Substitutions in a minibinder against a eukaryotic ACB domain-containing protein

The target is an ACB domain-containing protein with the sequence: MPSAAFETAAAEVKKFKTTPNNDELLKLYGLFKQAKEGDSKNDKPSVFDPRARAKWQHWEDLKGTLPAEAETQYIALVEELKPKYT

The starting minibinder, which serves as the first reference, is: SEEEEEEEEKLLKEVIKILVEYGDKKVDDLMEKYGLENLSSDKMIKLLEKMKKEVYKAAEDYVKNPSNMEDTIKEAEKFLEEIIKEAYKNQ

Predicted complex (target, then binder):
Amino acid sequence: MPSAAFETAAAEVKKFKTTPNNDELLKLYGLFKQAKEGDSKNDKPSVFDPRARAKWQHWEDLKGTLPAEAETQYIALVEELKPKYT
Amino acid sequence: SEEEEEEEEKLLKEVIKILVEYGDKKVDDLMEKYGLENLSSDKMIKLLEKMKKEVYKAAEDYVKNPSNMEDTIKEAEKFLEEIIKEAYKNQ
């Protein structure tokens, strides 16, 4: 089960006034999935589905990262992004 | 006719599937060969969207004026390689 601090960080992202750029959104997505589910078990999507491929790649790149480590990185990233988007 | 339109739509989906299968292998190989994995997500998505547009156009052209499928695959792969080479040159 993810920590209360992680859930708080996730709620803060939903309150951002503007949308982060694609690199930031994909980093948040990958860390969120790694924290909640661990290593991806999904097959590589086609390059001709660019957003699905990018989402898959950012989660896949975190393979081997412990869920607790992913939580810490997620929280840190959210704190980094808050001044830009709140 | 409606039957002809349904057959053309079915053929289009099959050609897209074929071109995507060959294109996936080619693009993965070329991206590694040219070291393009370091592109920002915006640039990567734009690059892949451009290649997707070319594959779908090639499939549409085939359906409207069918030719040799092997030649169509080779031409599509050539366009994909040209797009990737251009991305490499602009890096």

All structures and binding effects described here are computed, and however plausible they seem, none has been measured.

1. The binder mutant D24Y/V55I is a far poorer predicted binder than the reference, and the model cannot place it reliably on the target. In the reference, D24 of helix 1 hydrogen-bonds to target S46 and the backbone of V47, while V55 of helix 2 touches target F48. Tyrosine may be too large for that polar site beside the target's loop, although the extra bulk of isoleucine could also contribute.

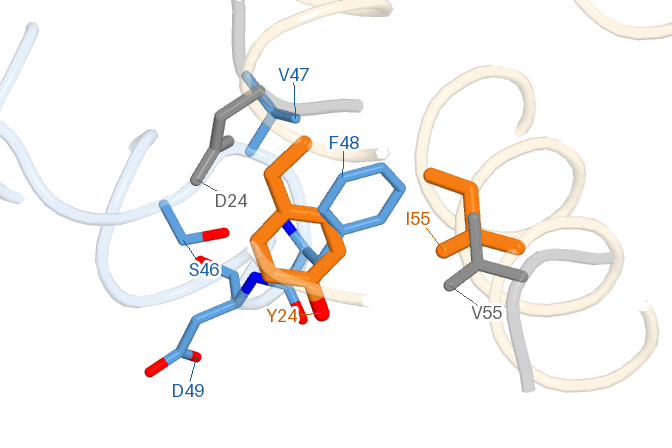
D24Y and V55I, overlaid on the reference complex near target S46, V47 and F48, with old side chains in gray, new ones in orange and target residues in blue. The close-ups each come from a single predicted structure, whose polar contacts are dashed; only those that persist from model to model count as bonds in the text.

2. With V20A and L80V, the binder comes out behind in the prediction. Both original residues, in helices 1 and 3 respectively, lie against target F48. Alanine still reaches the ring, but valine at position 80 loses steady contact with the target. Thinner nonpolar cover around F48 is a likely cost, and a new hydrogen bond from binder S41 to target H58 does not make up for it.

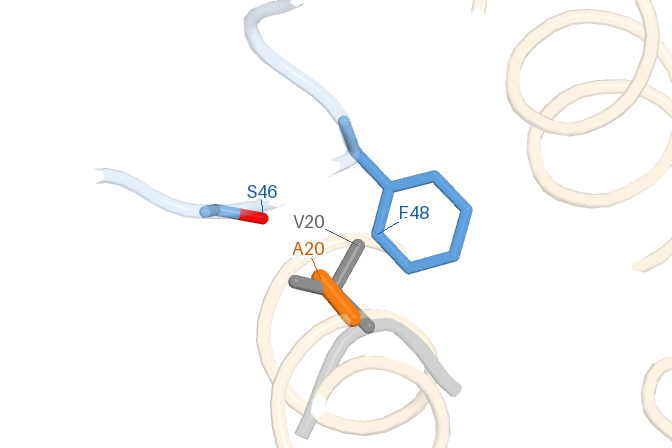
V20A beside target S46 and F48.

3. K52F, a single substitution in helix 2, makes the binder much less likely to bind, by the model. Phenylalanine touches target F48 just as lysine does, but the neighboring contacts shift: target P50 loses binder E49 and gains I45. Lysine's flexible hydrocarbon stem may fit along the target ring in a way that a second rigid ring cannot.

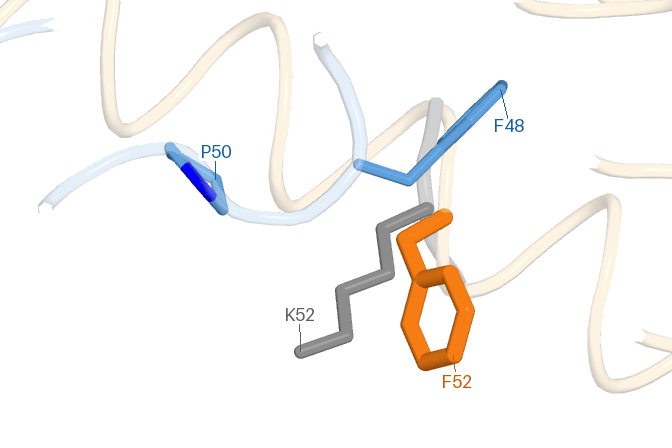
K52F with target F48 and P50.

4. The helix 1 pair V20E/G23Q leaves the prediction essentially unchanged. Glutamate keeps valine's contact with target F48, and glutamine rests against the ring where glycine only grazes it. Binder D28 gains contact with target V47, while D24 draws away from F48. Polar residues with methylene stems thus appear acceptable here, though a gain at one position could mask a loss at the other. The reference is retained.

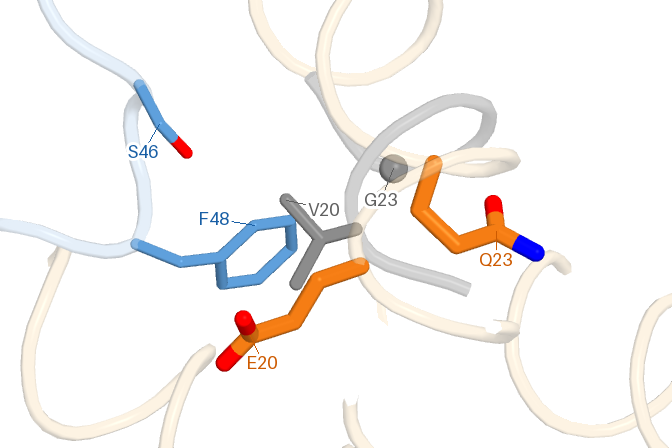
V20E and G23Q near target S46 and F48.

5. Combining I45N and E49D in helix 2 gives a mutant that is far inferior by the score, with no dependable model of the complex. In the reference, I45 lies on target A54 and E49 on target P50. Asparagine and aspartate offer these small nonpolar residues less hydrocarbon and bring polar groups closer to the binder's backbone. Either substitution, or both, may account for the loss.

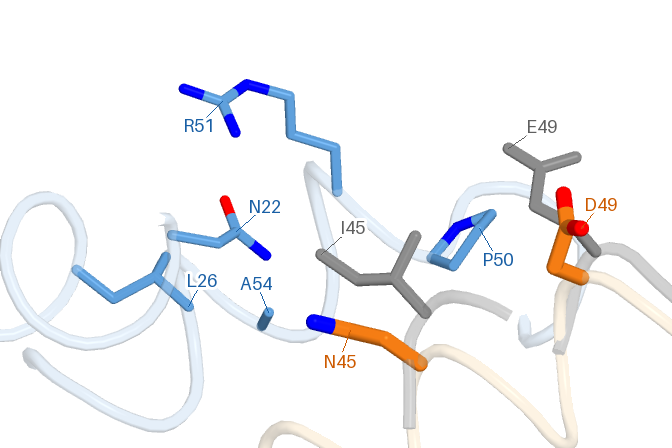
I45N and E49D facing target P50, R51 and A54.

6. The S40G/L48F mutant is about as likely to bind as the reference, by the model, and is not carried forward. Binder position 40, in a loop, only brushes target D23 whether it is serine or glycine. At binder position 48, phenylalanine keeps leucine's contact with target P50 and also reaches V47. There is evidently room for a ring, but the added contact brings no visible benefit to the pair.

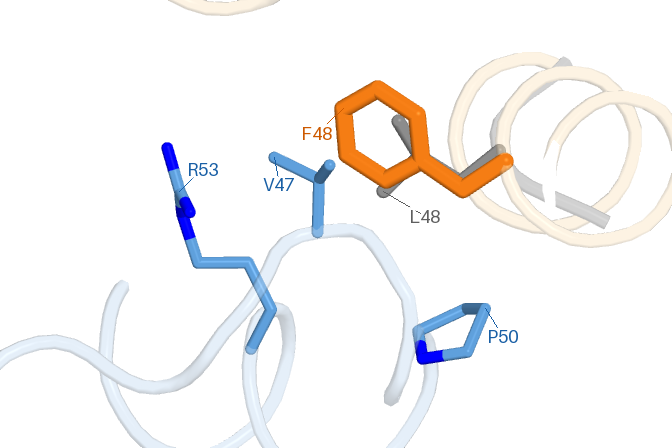
L48F near target V47, P50 and R53.

7. E49Q together with V55F yields a poorer predicted binder. Glutamine still meets target P50, and the new phenylalanine still meets target F48. Binder K52 gains a hydrogen bond to the backbone of F48, but D24 and L80 both lose contact with that residue. The larger side chain at position 55 may displace the target ring from its other partners, though the loss of charge at position 49 cannot be excluded as a cause.

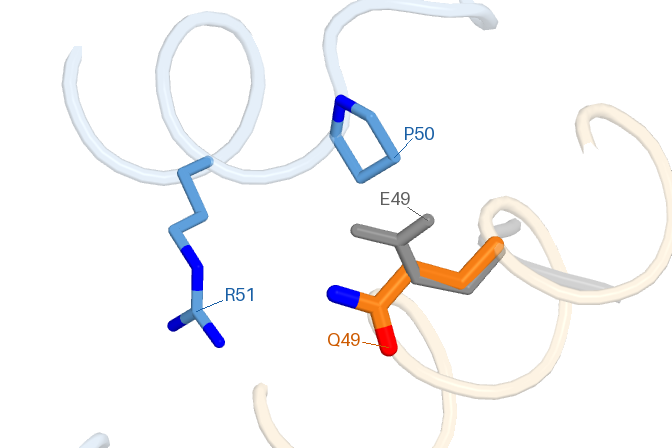
E49Q beside target P50 and R51.

8. The V27I/E54K mutant falls far behind in the prediction. Isoleucine in helix 1 extends valine's contact with target V47 to include F48, while binder L80 loses its hold on F48. Position 54 has no lasting contact with the target before or after. Crowding of the loop is possible, as is an indirect effect of the charge reversal, but with several contacts gained elsewhere, the size of the drop is not well explained.

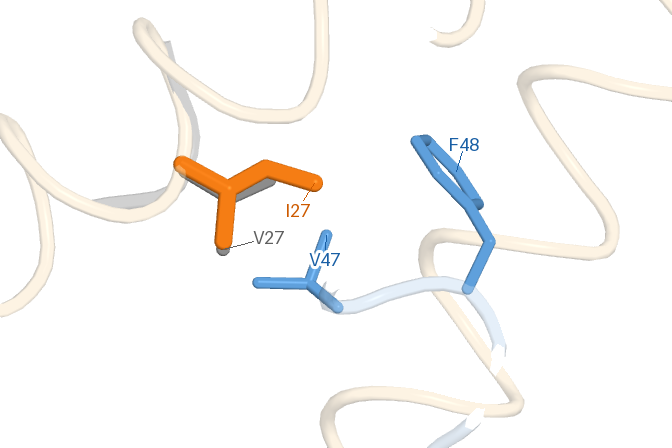
V27I against target V47 and F48.

9. With G23L and L48G, the mutant is a better predicted binder and becomes the reference. Leucine at position 23 lies against target F48, which glycine hardly reaches. Glycine at binder position 48 gives up leucine's packing on target P50 and only skims P50 and V47. Binder V27 now also touches F48, D28 touches V47 and I45 reaches R51, while D24 leaves F48 and S41 leaves target N22. Added nonpolar cover for the ring and room for the helices to settle are both reasonable explanations, and the two substitutions share the credit.

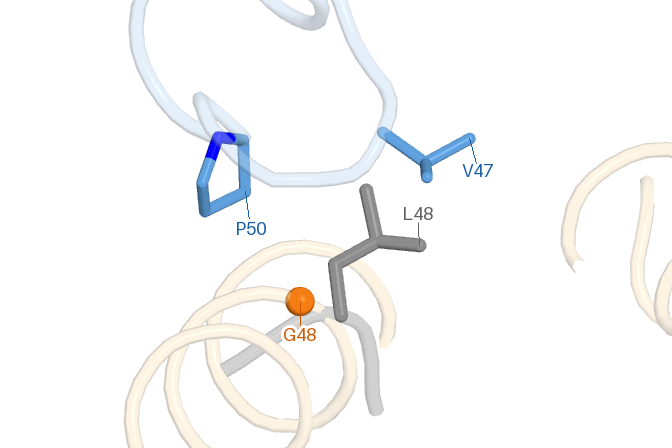
L48G opposite target V47 and P50.

10. The V20A/I45W mutant is far less likely to bind, by the model, which finds no convincing arrangement of the two proteins. In the reference, V20 touches target F48, and I45 sits against R51 and A54 of a target helix. Alanine at position 20 keeps its contact in mutant 2, so suspicion falls more on tryptophan, which may be too large for the space isoleucine occupies. The pair does not prove this.

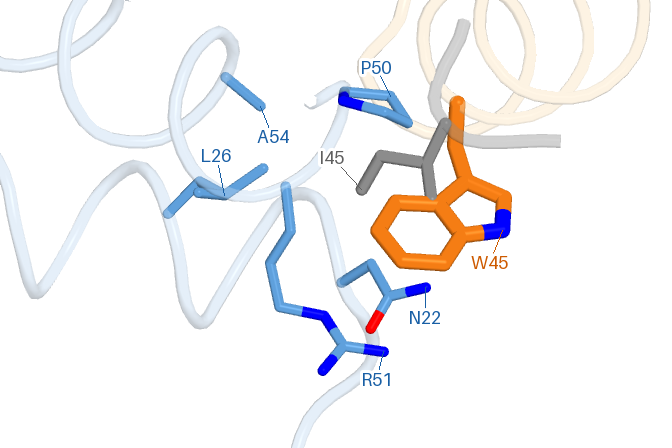
I45W near target L26, R51 and A54.

11. I45Q alone is far inferior by the score, and again the binder cannot be positioned with confidence. This time the loss belongs to position 45. Glutamine is not much larger than isoleucine, but it presents a polar amide where a branched hydrocarbon meets target A54 and R51. Taken with the asparagine and tryptophan mutants, this suggests that the site needs both nonpolar character and a compact shape.

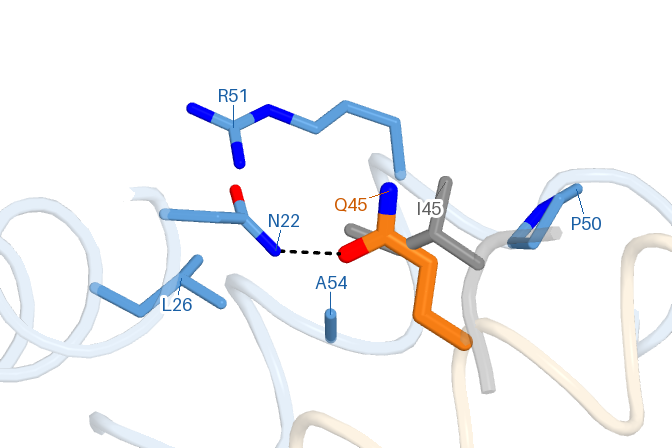
I45Q facing target P50, R51 and A54.

12. L11K with D24S comes out level in the prediction, and the reference stands. Binder position 11 stays clear of the target with either residue. Serine at position 24 preserves the hydrogen bond to target S46 but not the one to the backbone of V47, and binder D28 loses contact with V47. A small hydrogen-bonding side chain therefore seems sufficient at position 24, even without a negative charge.

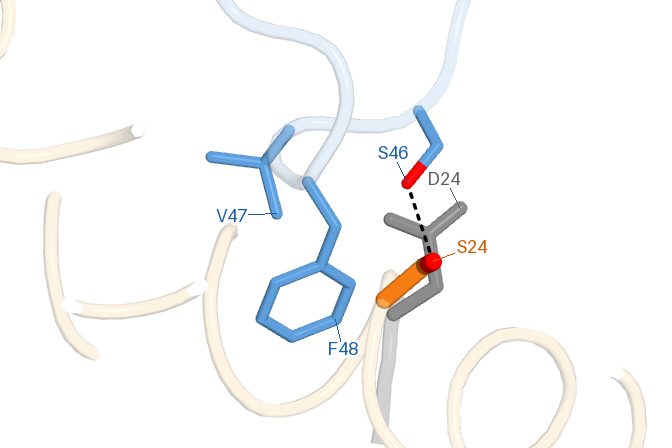
D24S beside target S46, V47 and F48.

13. The I45R/L80F mutant is a much poorer predicted binder, for which no trustworthy complex emerges. Arginine replaces the isoleucine that lies on target A54 and R51, and would bring a long, positive side chain near the target's own arginine. Phenylalanine enlarges a residue already touching target F48. The result agrees with the other substitutions of I45, but the share due to L80F is unknown.

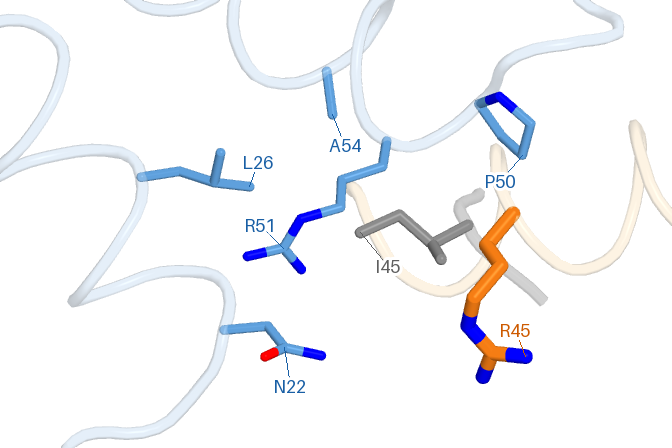
I45R near target P50, R51 and A54.

14. I16V makes no appreciable difference by the score and is not kept. Neither isoleucine nor valine at this helix 1 position makes a sustained contact with the target. Removing a methylene group away from the interface would be expected to matter little, provided the binder's fold tolerates it.

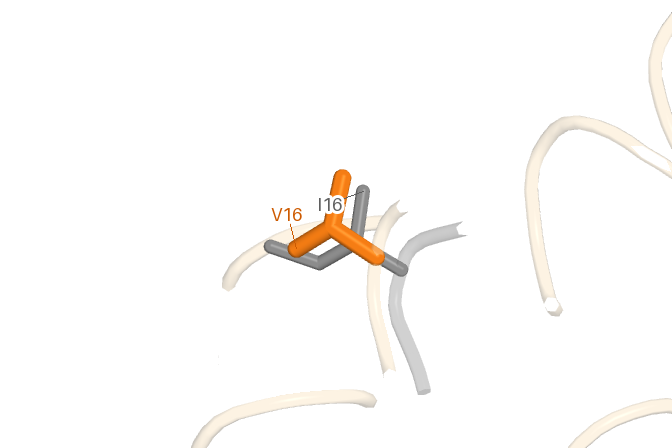
I16V, with no target residue near enough to be shown.

15. S41D comes out ahead in the prediction and joins G23L and L48G in the reference. Serine, near the start of helix 2, hydrogen-bonds to target D23 through both its side chain and its backbone. Aspartate gives up those bonds, instead hydrogen-bonding to target H58 and packing against H58 and L26. Binder M31 also takes over from D28 in touching target V47. The carboxylate sits close to the like charge of D23, so the new contacts presumably outweigh some repulsion.

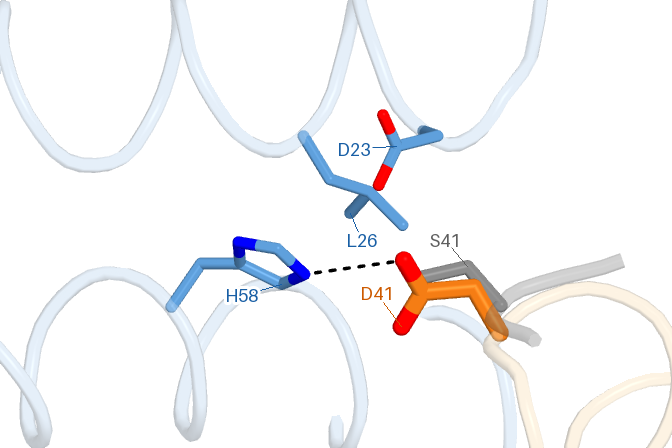
S41D among target D23, L26 and H58.

16. The double substitution V27A/M51A is far inferior by the score. In the reference, V27 touches target V47 and F48, and M51 of helix 2 touches F48. Alanine at position 27 retains only V47, while alanine at position 51 still meets F48 with a much smaller side chain. Trimming both probably leaves the ring loosely enclosed, and may also weaken packing between the binder's helices.

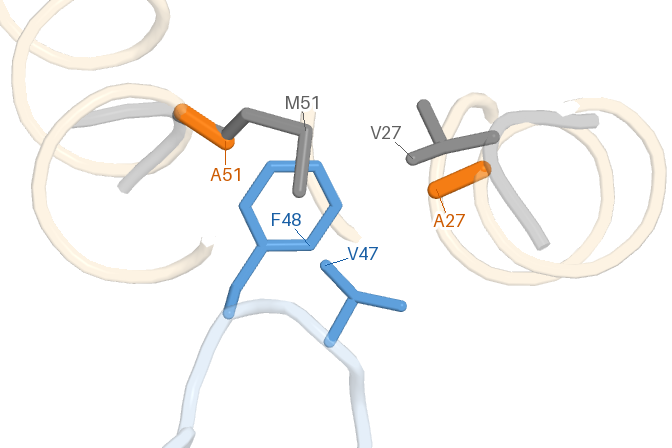
V27A and M51A around target V47 and F48.

17. K52P with L80W makes the binder much less likely to bind, by the model, and its position on the target becomes uncertain. Both original residues touch target F48. Proline removes lysine's long stem and a backbone hydrogen-bond donor within helix 2, while tryptophan demands much more room than leucine. Either a distorted helix or a crowded pocket could produce this result.

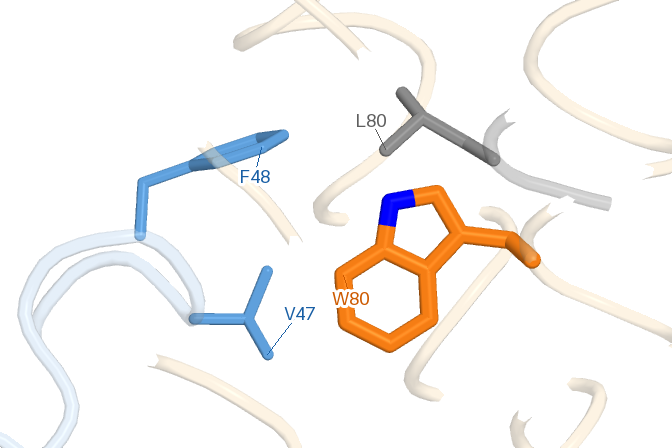
L80W near target V47 and F48.

18. The V20N/D24W mutant ends up far behind in the prediction, without a reliable bound structure. Asparagine puts a short polar group where valine touches target F48. Tryptophan replaces the aspartate that hydrogen-bonds to target S46 and the backbone of V47. Since serine is tolerated at position 24 and both aromatic residues occur in much poorer mutants, excess bulk is a likely cause, although neither aromatic is tested alone.

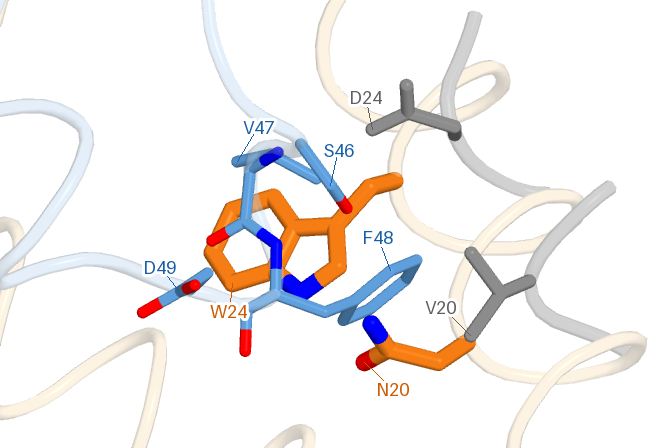
D24W and V20N, overlaid on the reference complex near target S46, V47 and F48.

19. V27A by itself is neither a better nor a poorer predicted binder to any clear degree, so the reference is unchanged. Alanine keeps contact with target V47 and loses F48, while binder D28 and M51 both gain contact with V47. Comparison with mutant 16 assigns that large loss to M51A, at least when position 27 is alanine. The methionine may compensate for the smaller neighbor.

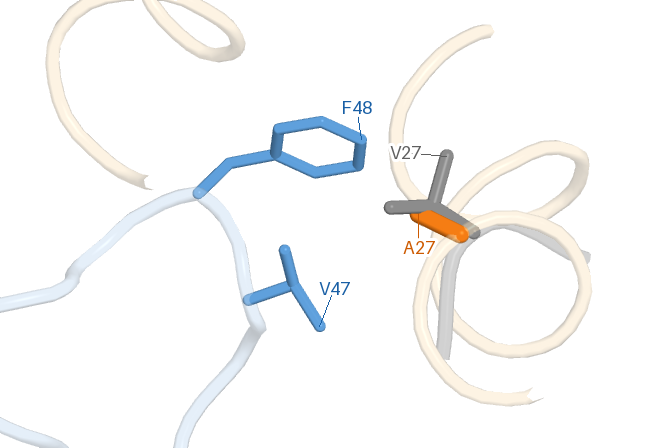
V27A beside target V47 and F48.

The best design overall is mutant 15, which carries G23L, S41D and L48G. It is a better predicted binder than the starting design, and its interface is modelled with confidence. Its sequence is: SEEEEEEEEKLLKEVIKILVEYLDKKVDDLMEKYGLENLSDDKMIKLGEKMKKEVYKAAEDYVKNPSNMEDTIKEAEKFLEEIIKEAYKNQ

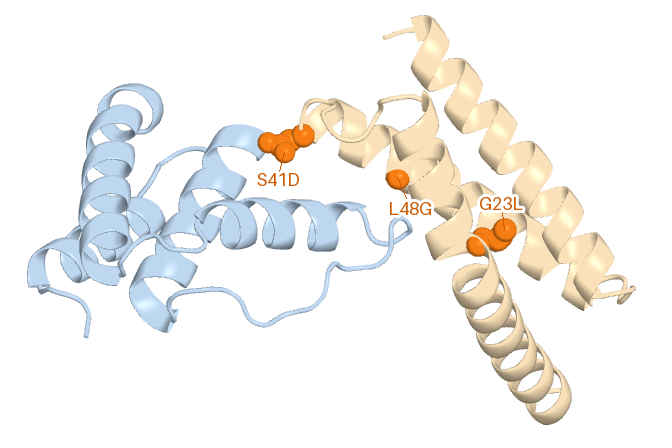
The final complex, with the target in pale blue, the binder in pale orange and the side chains that differ from the start as orange spheres.

The predictions favor a binder that encloses the target's loop residue F48 in fitted hydrocarbon surface. Binder V20, L23, V27, M51, K52, V55 and L80 supply it, with V27 and M31 covering target V47. Position 52 does much better with flexible lysine than with phenylalanine. Position 27 can shrink to alanine, but not together with M51. Mutants that enlarge position 55 or alter L80 all fare worse, though always with a second substitution present. At the edge of the loop, position 24 suits a small hydrogen-bonding partner for target S46, either aspartate or serine, and binder D28 forms a salt bridge with target R53.

Against the target's helices, the predictions favor compact, nonpolar isoleucine at position 45, on R51 and A54, and aspartate at position 41, where it reaches H58 and L26. Binder D42 hydrogen-bonds to target N22, and E49 lies on target P50 while pairing with R51. Binder position 48 needs no large side chain, at least alongside L23. The changes to avoid, by the model, are polar or oversized replacements for I45, aromatic residues at position 24 or crowded around target F48, and proline within helix 2.